The target was a thioredoxin domain-containing protein from Aquificaceae.

Target sequence: MWEGFEELTDKDIYDRAISGDKPAVVIFIKPEDPENERWFSLFSRLQRLYGDKVNFFYMDTSKTTSYQDLGIFVFPTVLYFRDTMELDRHDYFPSEEEVERSIRRLLRL

Starting antibody Fv, numbered sequentially along each chain: VH: QVQLVESGPGRVKPSQTLSLTCTVSGDSINNYRIAWNWIRQPAGKELEWIGRINFLDYTAYNPSLKSRVTISVDRSKNEFSLTLNSVTAADTAVYFCGRLENLEGIQYWGQGTLVTVSS VL: AIQMTQSPSTLSASVGDRVTITCRASQDIISLLAWYQQKPGKAPKLLIYDYSNLESGVPTRFSGSGSGTEFTLTISSLQPDDFASYYCQQLLKYSTFGRGTKVEIK

This is the structural model for those sequences.
């Protein structure tokens, strides 16, 4: 389902997303959640626009525990990282405008 | 109102460990959008960034100090700390703690504490 | 590490002068640049964030501009309170400060 997005593990989320060379969008999911389809559809559109400047990841919370330390209680949830810092999050299904605003914050546009 | 206060010994002997604490009031140390910084300034010289730590204990350190520096958080006391090992006279400086929000700049600084490295 | 080359190191000026201070980054820092004012014996005070945004309570005679690798702090008409040292800081993962500019009375 998450075609074009890279899967993160607990071992690589820090180096690839939180502290990566590019800003990152990370979507925390439960497998088989019917919500995943509309979240993927939305973020795939943004990935096509910003994927050369921003890395897009997903994390399967059935196989990982990093979401616990990040204070994530609702799924799906998206977090926005740059230079070791979380700059934004959505724990609800965001509008495209909201996602683009958060990406522009990552890019300082 | 957010306030930051540095505390620790004013004098440390060469080759020993410098340890400082920043006590935070008016804000929680457990804030996802905040990184907690240490900065120093030798008398009459430039500001030098030492490093920072975020809510999840992820750190970034000045590469020139990385081998000697540790920054940590004590959530129960609402504090964060600096440890600098194997100090020399070159580590004599005023040490500041600082609160960085959203990568915008350090809006809140402690007053600074002088640490002198001498026998 | 990203080097911040700040110039001039010292500047002599009179009240009413236009003052310009420059920071050049050794690589693209996008807009992640802050400017600080520091008076002797005090902690630095944030003036400008994201290279051009004025911090609350900072006089409008201060302005910031630039992009990518070159950034400028301007004081449009120097006031007595503005004689101080000024520092830039880039805020990427491994943050660095410029060496500072001391603005002195002529």
């Amino acid at each position: 389902m998450w075609e074009g997005f890279e899967e993160l593990t607990d071992k690589d989320i820090y180096d690839r997303a939180i502290s990566g060379d590019k800003p990152a969008v990370v979507i925390f999911i439960k497998p088989e959640d019917p919500e995943n389809e509309r979240w993927f559809s939305l973020f795939s559109r943004l990935q096509r626009l910003y994927g050369d400047k921003v890395n897009f990841f997903y994390m399967d919370t059935s196989k990982t525990t990093s979401y616990q330390d990040l204070g994530i209680f609702v799924f799906p949830t998206v977090l926005y990282f740059r230079d070791t810092m979380e700059l934004d999050r959505h724990d609800y299904f965001p509008s495209e405008e909201e996602v683009e605003r958060s990406i522009r914050r990552l890019l300082r546009l | 109102q957010v306030q930051l206060v540095e505390s620790g010994p004013g004098r440390v002997k060469p080759s020993q460990t410098l340890s400082l604490t920043c006590t935070v009031s008016g804000d929680s140390i457990n804030n996802y959008r905040i990184a907690w910084n240490w900065i120093r300034q030798p008398a009459g010289k430039e500001l030098e960034w030492i490093g920072r730590i975020n809510f999840l204990d992820y750190t970034a350190y000045n590469p020139s100090l990385k081998s000697r520096v540790t920054i940590s958080v004590d959530r129960s006391k609402n504090e964060f700390s600096l440890t600098l090992n194997s100090v020399t006279a070159a580590d004599t400086a005023v040490y500041f703690c600082g609160r960085l929000e959203n990568l915008e700049g350090i809006q809140y600084w402690g007053q600074g504490t002088l640490v002198t490295v001498s026998s | 590490a990203i080097q911040m080359t700040q110039s001039p190191s010292t500047l002599s000026a009179s009240v009413g002068d236009r003052v310009t201070i420059t920071c050049r980054a050794s690589q693209d820092i996008i807009s992640l640049l802050a400017w600080y004012q520091q008076k002797p014996g005090k902690a630095p005070k944030l003036l400008i964030y994201d290279y051009s945004n004025l911090e609350s309570g900072v006089p409008t005679r201060f302005s910031g501009s630039g992009s990518g690798t070159e950034f400028t702090l301007t004081i449009s008409s120097l006031q007595p309170d503005d004689f101080a040292s000024y520092y830039c800081q880039q805020l990427l993962k491994y943050s660095t400060f410029g060496r500072g500019t001391k603005v002195e009375i002529k």

Nothing was tested at the bench, so all structures and binding effects described here were model predictions.

## Variant 1

Heavy-chain Y32D + L103K with light-chain L92T was predicted to be strongly deleterious. In the starting design, Tyr32 lay against target Glu86, Leu92 against target Asp83, and Leu103 among target Arg82, Met85 and Leu87. The variant could not be placed reliably on the target. Both new charges may have faced like charges, but no single substitution could be blamed.

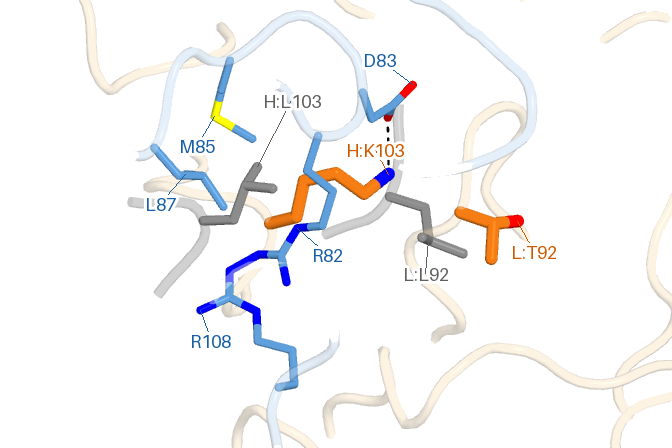
Heavy-chain L103K and light-chain L92T near target Arg82, Asp83, Met85, Leu87 and Arg108, with old side chains gray, new ones orange and target residues blue. Dashes in these pictures mark polar contacts in a single prediction; the text goes by what most predictions agree on, which may be fewer bonds.

## Variant 2

Heavy-chain R33I with light-chain Y94G outperformed the starting design in silico and became the incumbent. Arg33 had formed a salt bridge with target Asp88 but sat near the like-charged target Arg105; Ile33 instead rested against target Glu86. Tyr94 had made no stable contact, whereas the Gly94 backbone hydrogen-bonded to target Asp83.

Elsewhere, a few contacts dissolved, while heavy-chain Arg52 gained a salt bridge to Asp83 and heavy-chain Tyr32 a hydrogen bond to the target Gly71 backbone. Relieved repulsion and a more flexible light-chain loop were both plausible contributors.

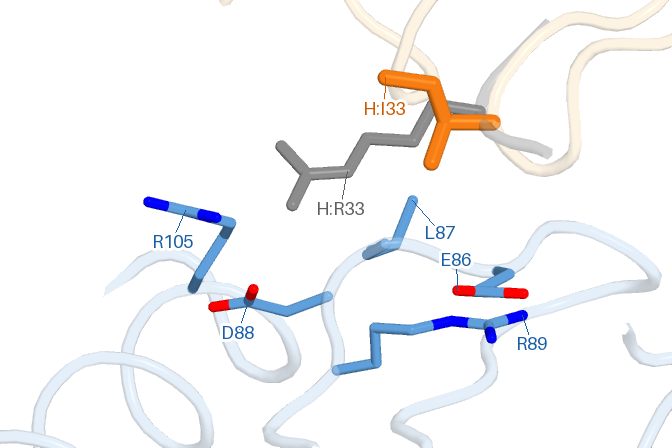
Heavy-chain R33I with target Glu86, Leu87, Asp88, Arg89 and Arg105.

## Variant 3

For heavy-chain A35M with light-chain L92P + G94T, predicted affinity was much lower. Ala35 had touched target Met85, Leu92 had only grazed the target, and Gly94 had supplied the backbone bond to target Asp83. No dependable binding geometry emerged. Crowding at Met85 or a stiffened CDR-L3 could have been responsible.

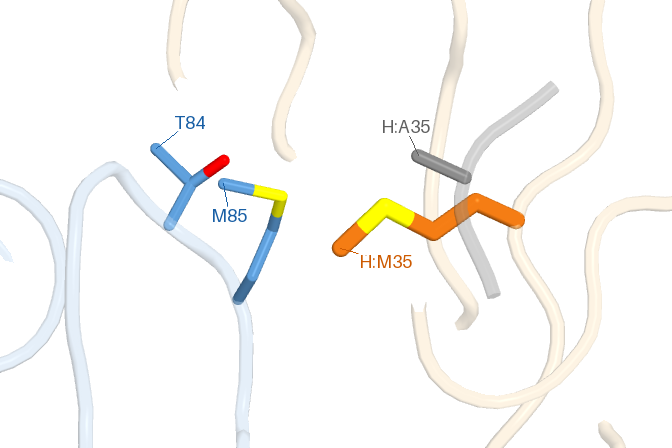
Heavy-chain A35M beside target Thr84 and Met85.

## Variant 4

Heavy-chain Y32D, on its own, underperformed the incumbent in silico. This CDR-H1 tyrosine had leaned on target Leu70 and hydrogen-bonded to the backbones of target Asp69 and Gly71. Aspartate made only glancing contact with target Met85 and Glu86, and new hydrogen bonds elsewhere did not compensate. A short, acidic side chain probably could not replace the ring's reach and nonpolar surface.

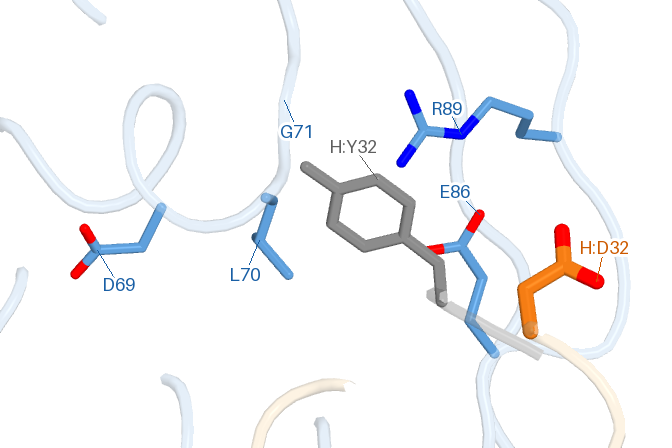
Heavy-chain Y32D with target Asp69, Leu70, Gly71, Glu86 and Arg89.

## Variant 5

The predicted effect of heavy-chain T59Y was positive, and it joined the incumbent. Old and new residues both hydrogen-bonded to target Tyr14 through their backbone, so the direct contact did not explain the gain. Heavy-chain Arg52 acquired a hydrogen bond to target Thr84, suggesting that the benefit came from a small adjustment of CDR-H2.

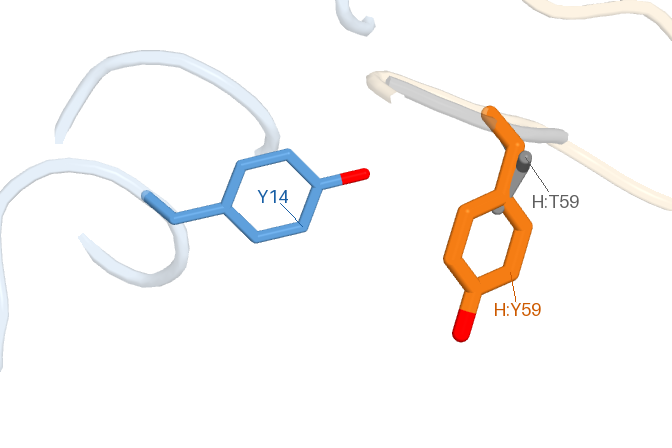
Heavy-chain T59Y beside target Tyr14.

## Variant 6

Heavy-chain R52I lowered predicted affinity sharply. Arg52 had engaged three consecutive target residues: Asp83 through a salt bridge and a bond to its backbone, Thr84 through a hydrogen bond, and Met85 through packing. Isoleucine scarcely reached this segment, and heavy-chain Tyr32 also lost its hold on target residues 69 to 71. Despite new polar contacts elsewhere, arginine's length, charge and hydrogen-bond donors appeared hard to replace.

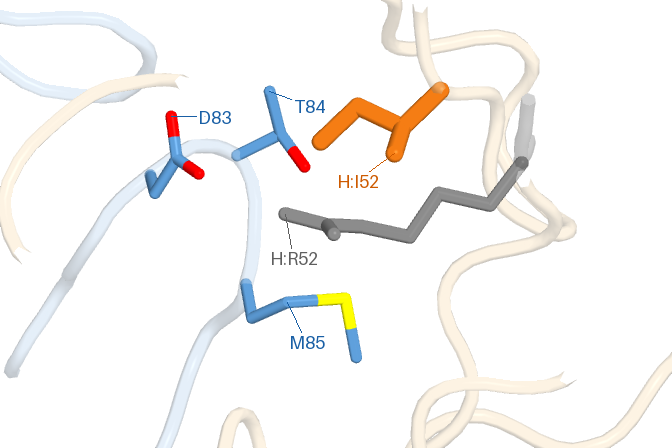
Heavy-chain R52I with target Asp83, Thr84 and Met85.

## Variant 7

Heavy-chain I33K + L103F underperformed by a wide margin in silico. Lys33 gave up isoleucine's contact with target Glu86 and returned a positive charge to the vicinity of target Arg105. Phe103 kept leucine's packing partners, target Arg82, Met85 and Leu87, but lost the backbone bond to target Arg108. Heavy-chain Arg52 and Leu100 both came away from Met85. Repulsion, excess bulk or both may have unseated the loops.

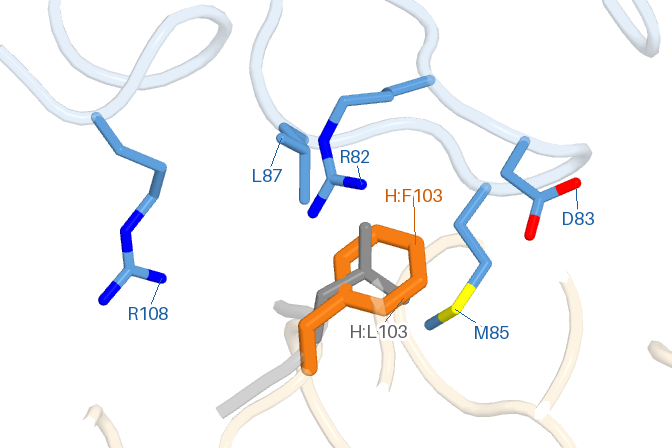
Heavy-chain L103F among target Arg82, Asp83, Met85, Leu87 and Arg108.

## Variant 8

Heavy-chain Y58F + Y59F with light-chain L32F was predicted to be beneficial, and all three substitutions were carried forward. Phe58 covered the same hydrophobic patch as tyrosine, formed by target Tyr14, Ile18 and Leu70, and Phe59 retained the backbone bond to Tyr14. Neither hydroxyl seemed necessary.

Light-chain Leu32 had contacted only target Arg108 in the incumbent, whereas Phe32 also reached target Arg82. Aromatic faces often pair well with arginine, although this substitution's share of the gain was not isolated.

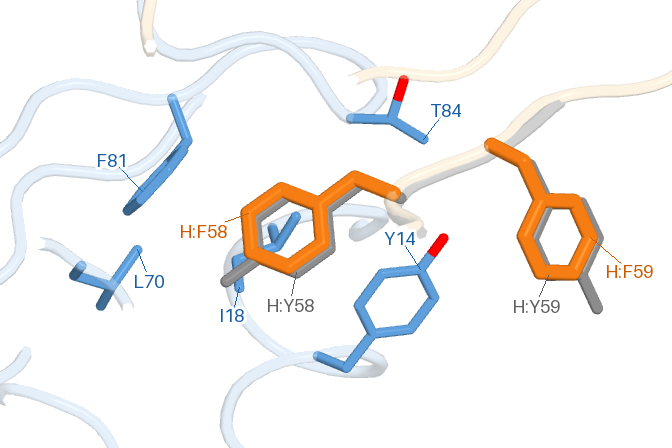
Heavy-chain Y58F + Y59F with target Tyr14, Ile18, Leu70, Phe81 and Thr84.

## Variant 9

Predicted affinity fell steeply with heavy-chain R52Q + L56Y + A60S. Gln52 only brushed target residues 83 to 85, losing arginine's polar network. Tyr56 kept leucine's contact with target Leu70, left target Asp69, and formed hydrogen bonds to target Glu86 and Arg89. Ser60 lost alanine's marginal contact with target Thr84. Heavy-chain Tyr32 again left Leu70 and Gly71. The resemblance to R52I made the missing arginine a likely cause, without clearing the other substitutions.

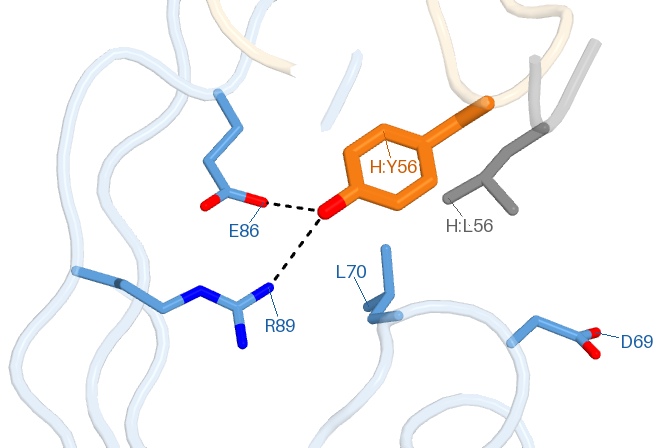
Heavy-chain L56Y with target Asp69, Leu70, Glu86 and Arg89.

## Variant 10

Heavy-chain N54F + D57I + F58W had a strongly negative predicted effect. Asn54 and Asp57 had hardly contacted the target; Phe54 now met target Glu86, and Ile57 met target Asp69. Trp58 occupied the same patch as phenylalanine. Meanwhile, heavy-chain Ile33 lost Glu86, Leu56 lost Asp69, and Tyr32 lost target Leu70. The added bulk seemed to displace existing contacts rather than extend the interface.

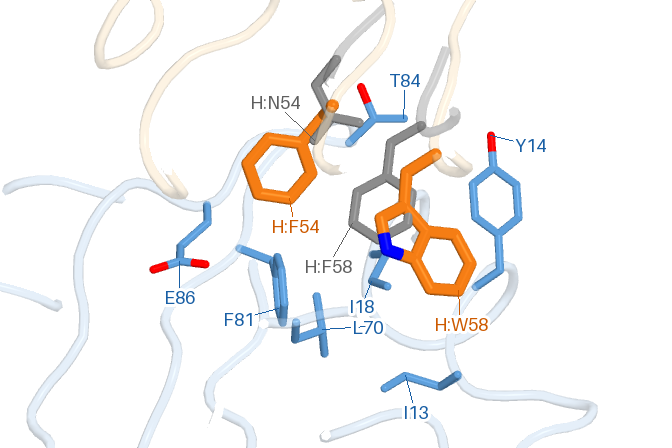
Heavy-chain F58W + N54F with target Ile13, Tyr14, Ile18, Leu70, Phe81, Thr84 and Glu86.

## Variant 11

Heavy-chain A35V was predicted to be highly deleterious. Valine still touched target Met85, but heavy-chain Arg52 and Leu100 no longer did, and Arg52 lost its bond to target Thr84. Two extra methyl groups apparently sufficed to push Met85 away from its other partners. That reading also fitted the earlier variant containing A35M.

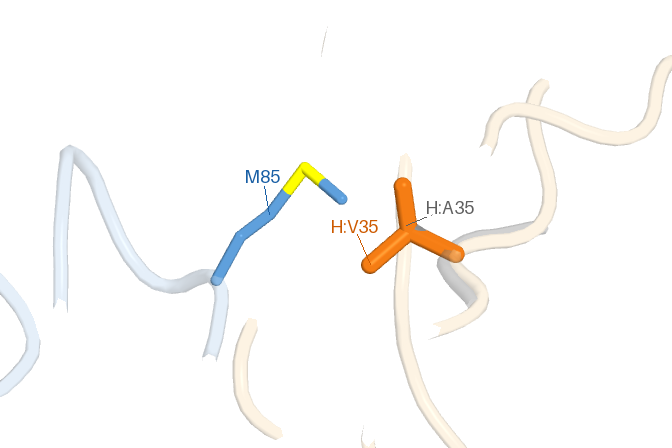
Heavy-chain A35V against target Met85.

## Variant 12

Heavy-chain F58N with light-chain S31R underperformed the incumbent in silico. Asn58 remained against target Tyr14 and Ile18 but lost target Leu70. Arg31, like serine, only skimmed target Arg108, and now target Leu109 as well. A small polar residue was probably a poor cover for the hydrophobic patch, while the added positive charge found no acidic partner.

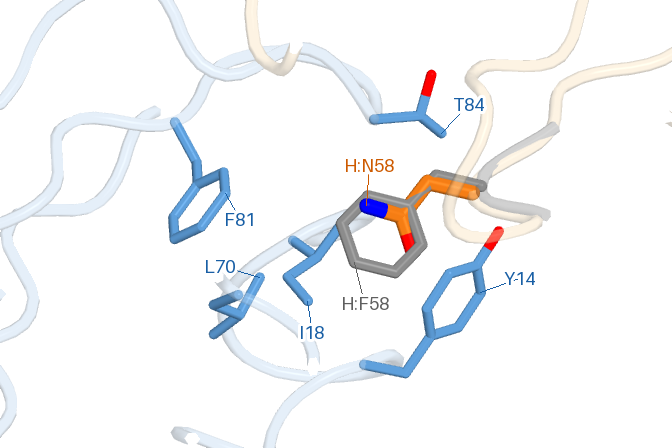
Heavy-chain F58N with target Tyr14, Ile18, Leu70, Phe81 and Thr84.

## Variant 13

With light-chain S31W, predicted affinity was lower. Tryptophan turned serine's faint contact into packing against target Arg108 and Leu109, at the target's C-terminus. Heavy-chain Tyr32, however, stopped packing against target Gly71. A gain at one edge may have tilted the antibody at another, though the contacts offered only a partial explanation.

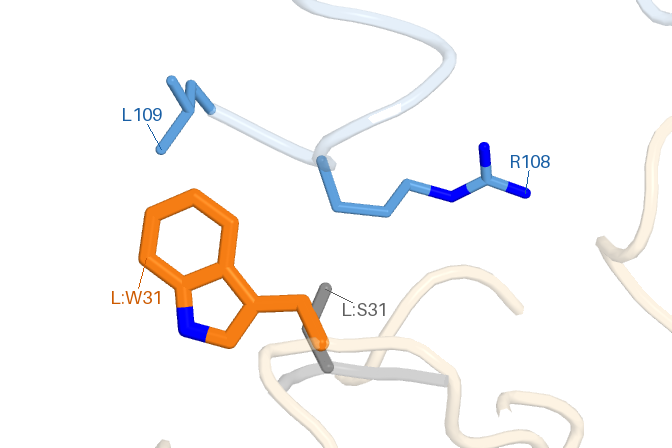
Light-chain S31W beside target Arg108 and Leu109.

## Variant 14

The predicted effect of heavy-chain F59L + N102D was negative. Leu59 preserved the backbone bond to target Tyr14. Asp102 kept its backbone bond to target Arg108 and replaced asparagine's packing against target Arg105 with a salt bridge. These contacts did not account for the decline. The cost of desolvating aspartate was one possibility; losing the ring at position 59, where tyrosine had bettered threonine, was another.

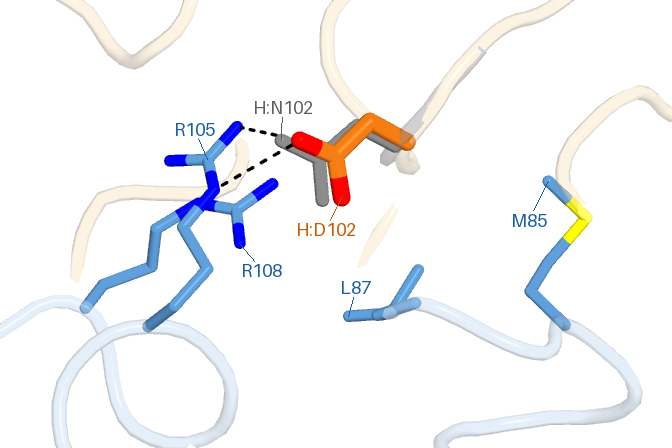
Heavy-chain N102D with target Met85, Leu87, Arg105 and Arg108.

## Variant 15

Heavy-chain Y32S + L100Q gave far lower predicted affinity. Ser32 abandoned tyrosine's contacts with target Leu70 and Gly71 and merely grazed target Glu86. Gln100 made no lasting contact where leucine had pressed against target Met85. Heavy-chain Ile33, Arg52 and Asn102 each lost an interaction too. Replacing two large packing residues with polar ones probably loosened the interface broadly.

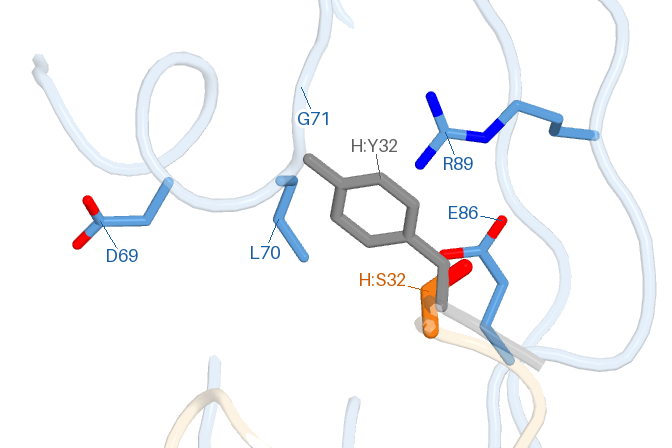
Heavy-chain Y32S with target Asp69, Leu70, Gly71, Glu86 and Arg89.

## Variant 16

Light-chain F32W was predicted to be deleterious. Tryptophan contacted target Arg82 and Arg108, just as phenylalanine had. On the heavy chain, Tyr32 shifted its packing from target Gly71 to Glu86, Ile33 lost Glu86, and Arg52 lost target Met85. The larger ring seemingly disturbed the fit without finding a new partner.

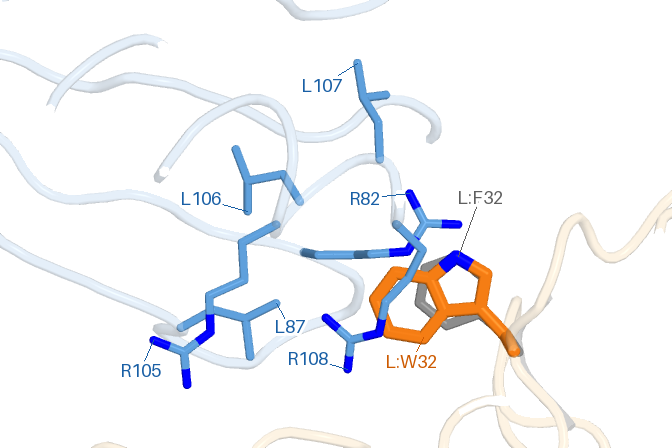
Light-chain F32W with target Arg82, Leu87, Arg105, Leu106, Leu107 and Arg108.

## What the predictions favored

Variant 8 was the best design overall, with a confidently modelled interface and much higher predicted affinity than the start. It carried heavy-chain R33I + Y58F + T59F and light-chain L32F + Y94G.

Final sequence: VH: QVQLVESGPGRVKPSQTLSLTCTVSGDSINNYIIAWNWIRQPAGKELEWIGRINFLDFFAYNPSLKSRVTISVDRSKNEFSLTLNSVTAADTAVYFCGRLENLEGIQYWGQGTLVTVSS VL: AIQMTQSPSTLSASVGDRVTITCRASQDIISFLAWYQQKPGKAPKLLIYDYSNLESGVPTRFSGSGSGTEFTLTISSLQPDDFASYYCQQLLKGSTFGRGTKVEIK

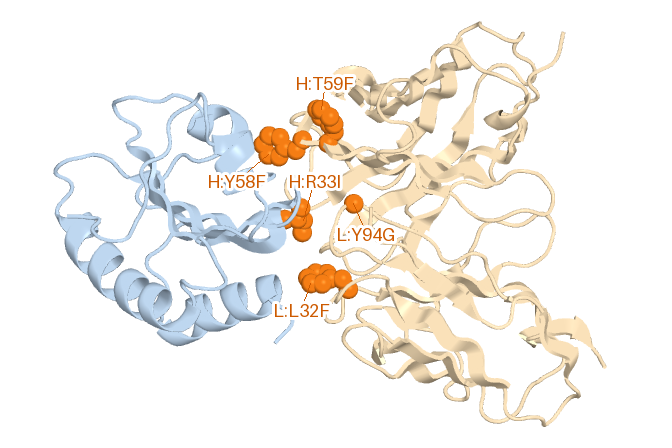
The final complex, with the target pale blue, the binder pale orange and side chains that differ from the start as orange spheres.

The predictions favored a close fit around target residues 82 to 87. Target Asp83 and Thr84 called for the long, positive heavy-chain Arg52, supported by a backbone bond from light-chain Gly94. Target Met85 was best enclosed by a small alanine at heavy-chain 35 and leucines at 100 and 103, with uncharged heavy-chain Ile33 against target Glu86.

On one flank, target Tyr14, Ile18, Leu70 and Gly71 suited heavy-chain Tyr32, Leu56 and Phe58, with an aromatic residue at 59. On the other, target Arg82 and Arg108 suited light-chain Phe32, while Arg108 also took a salt bridge from light-chain Asp50 and backbone bonds from heavy-chain Asn102 and Leu103.

The predictions disfavored replacing heavy-chain Arg52, enlarging Ala35, putting small polar residues in place of the packing rings, and adding tryptophan at light-chain 31 or 32. Positive charge near target Arg105 was also suspect, though never changed alone. New contacts were generally a poor trade when they cost the established ones at target Met85, Leu70 or Gly71.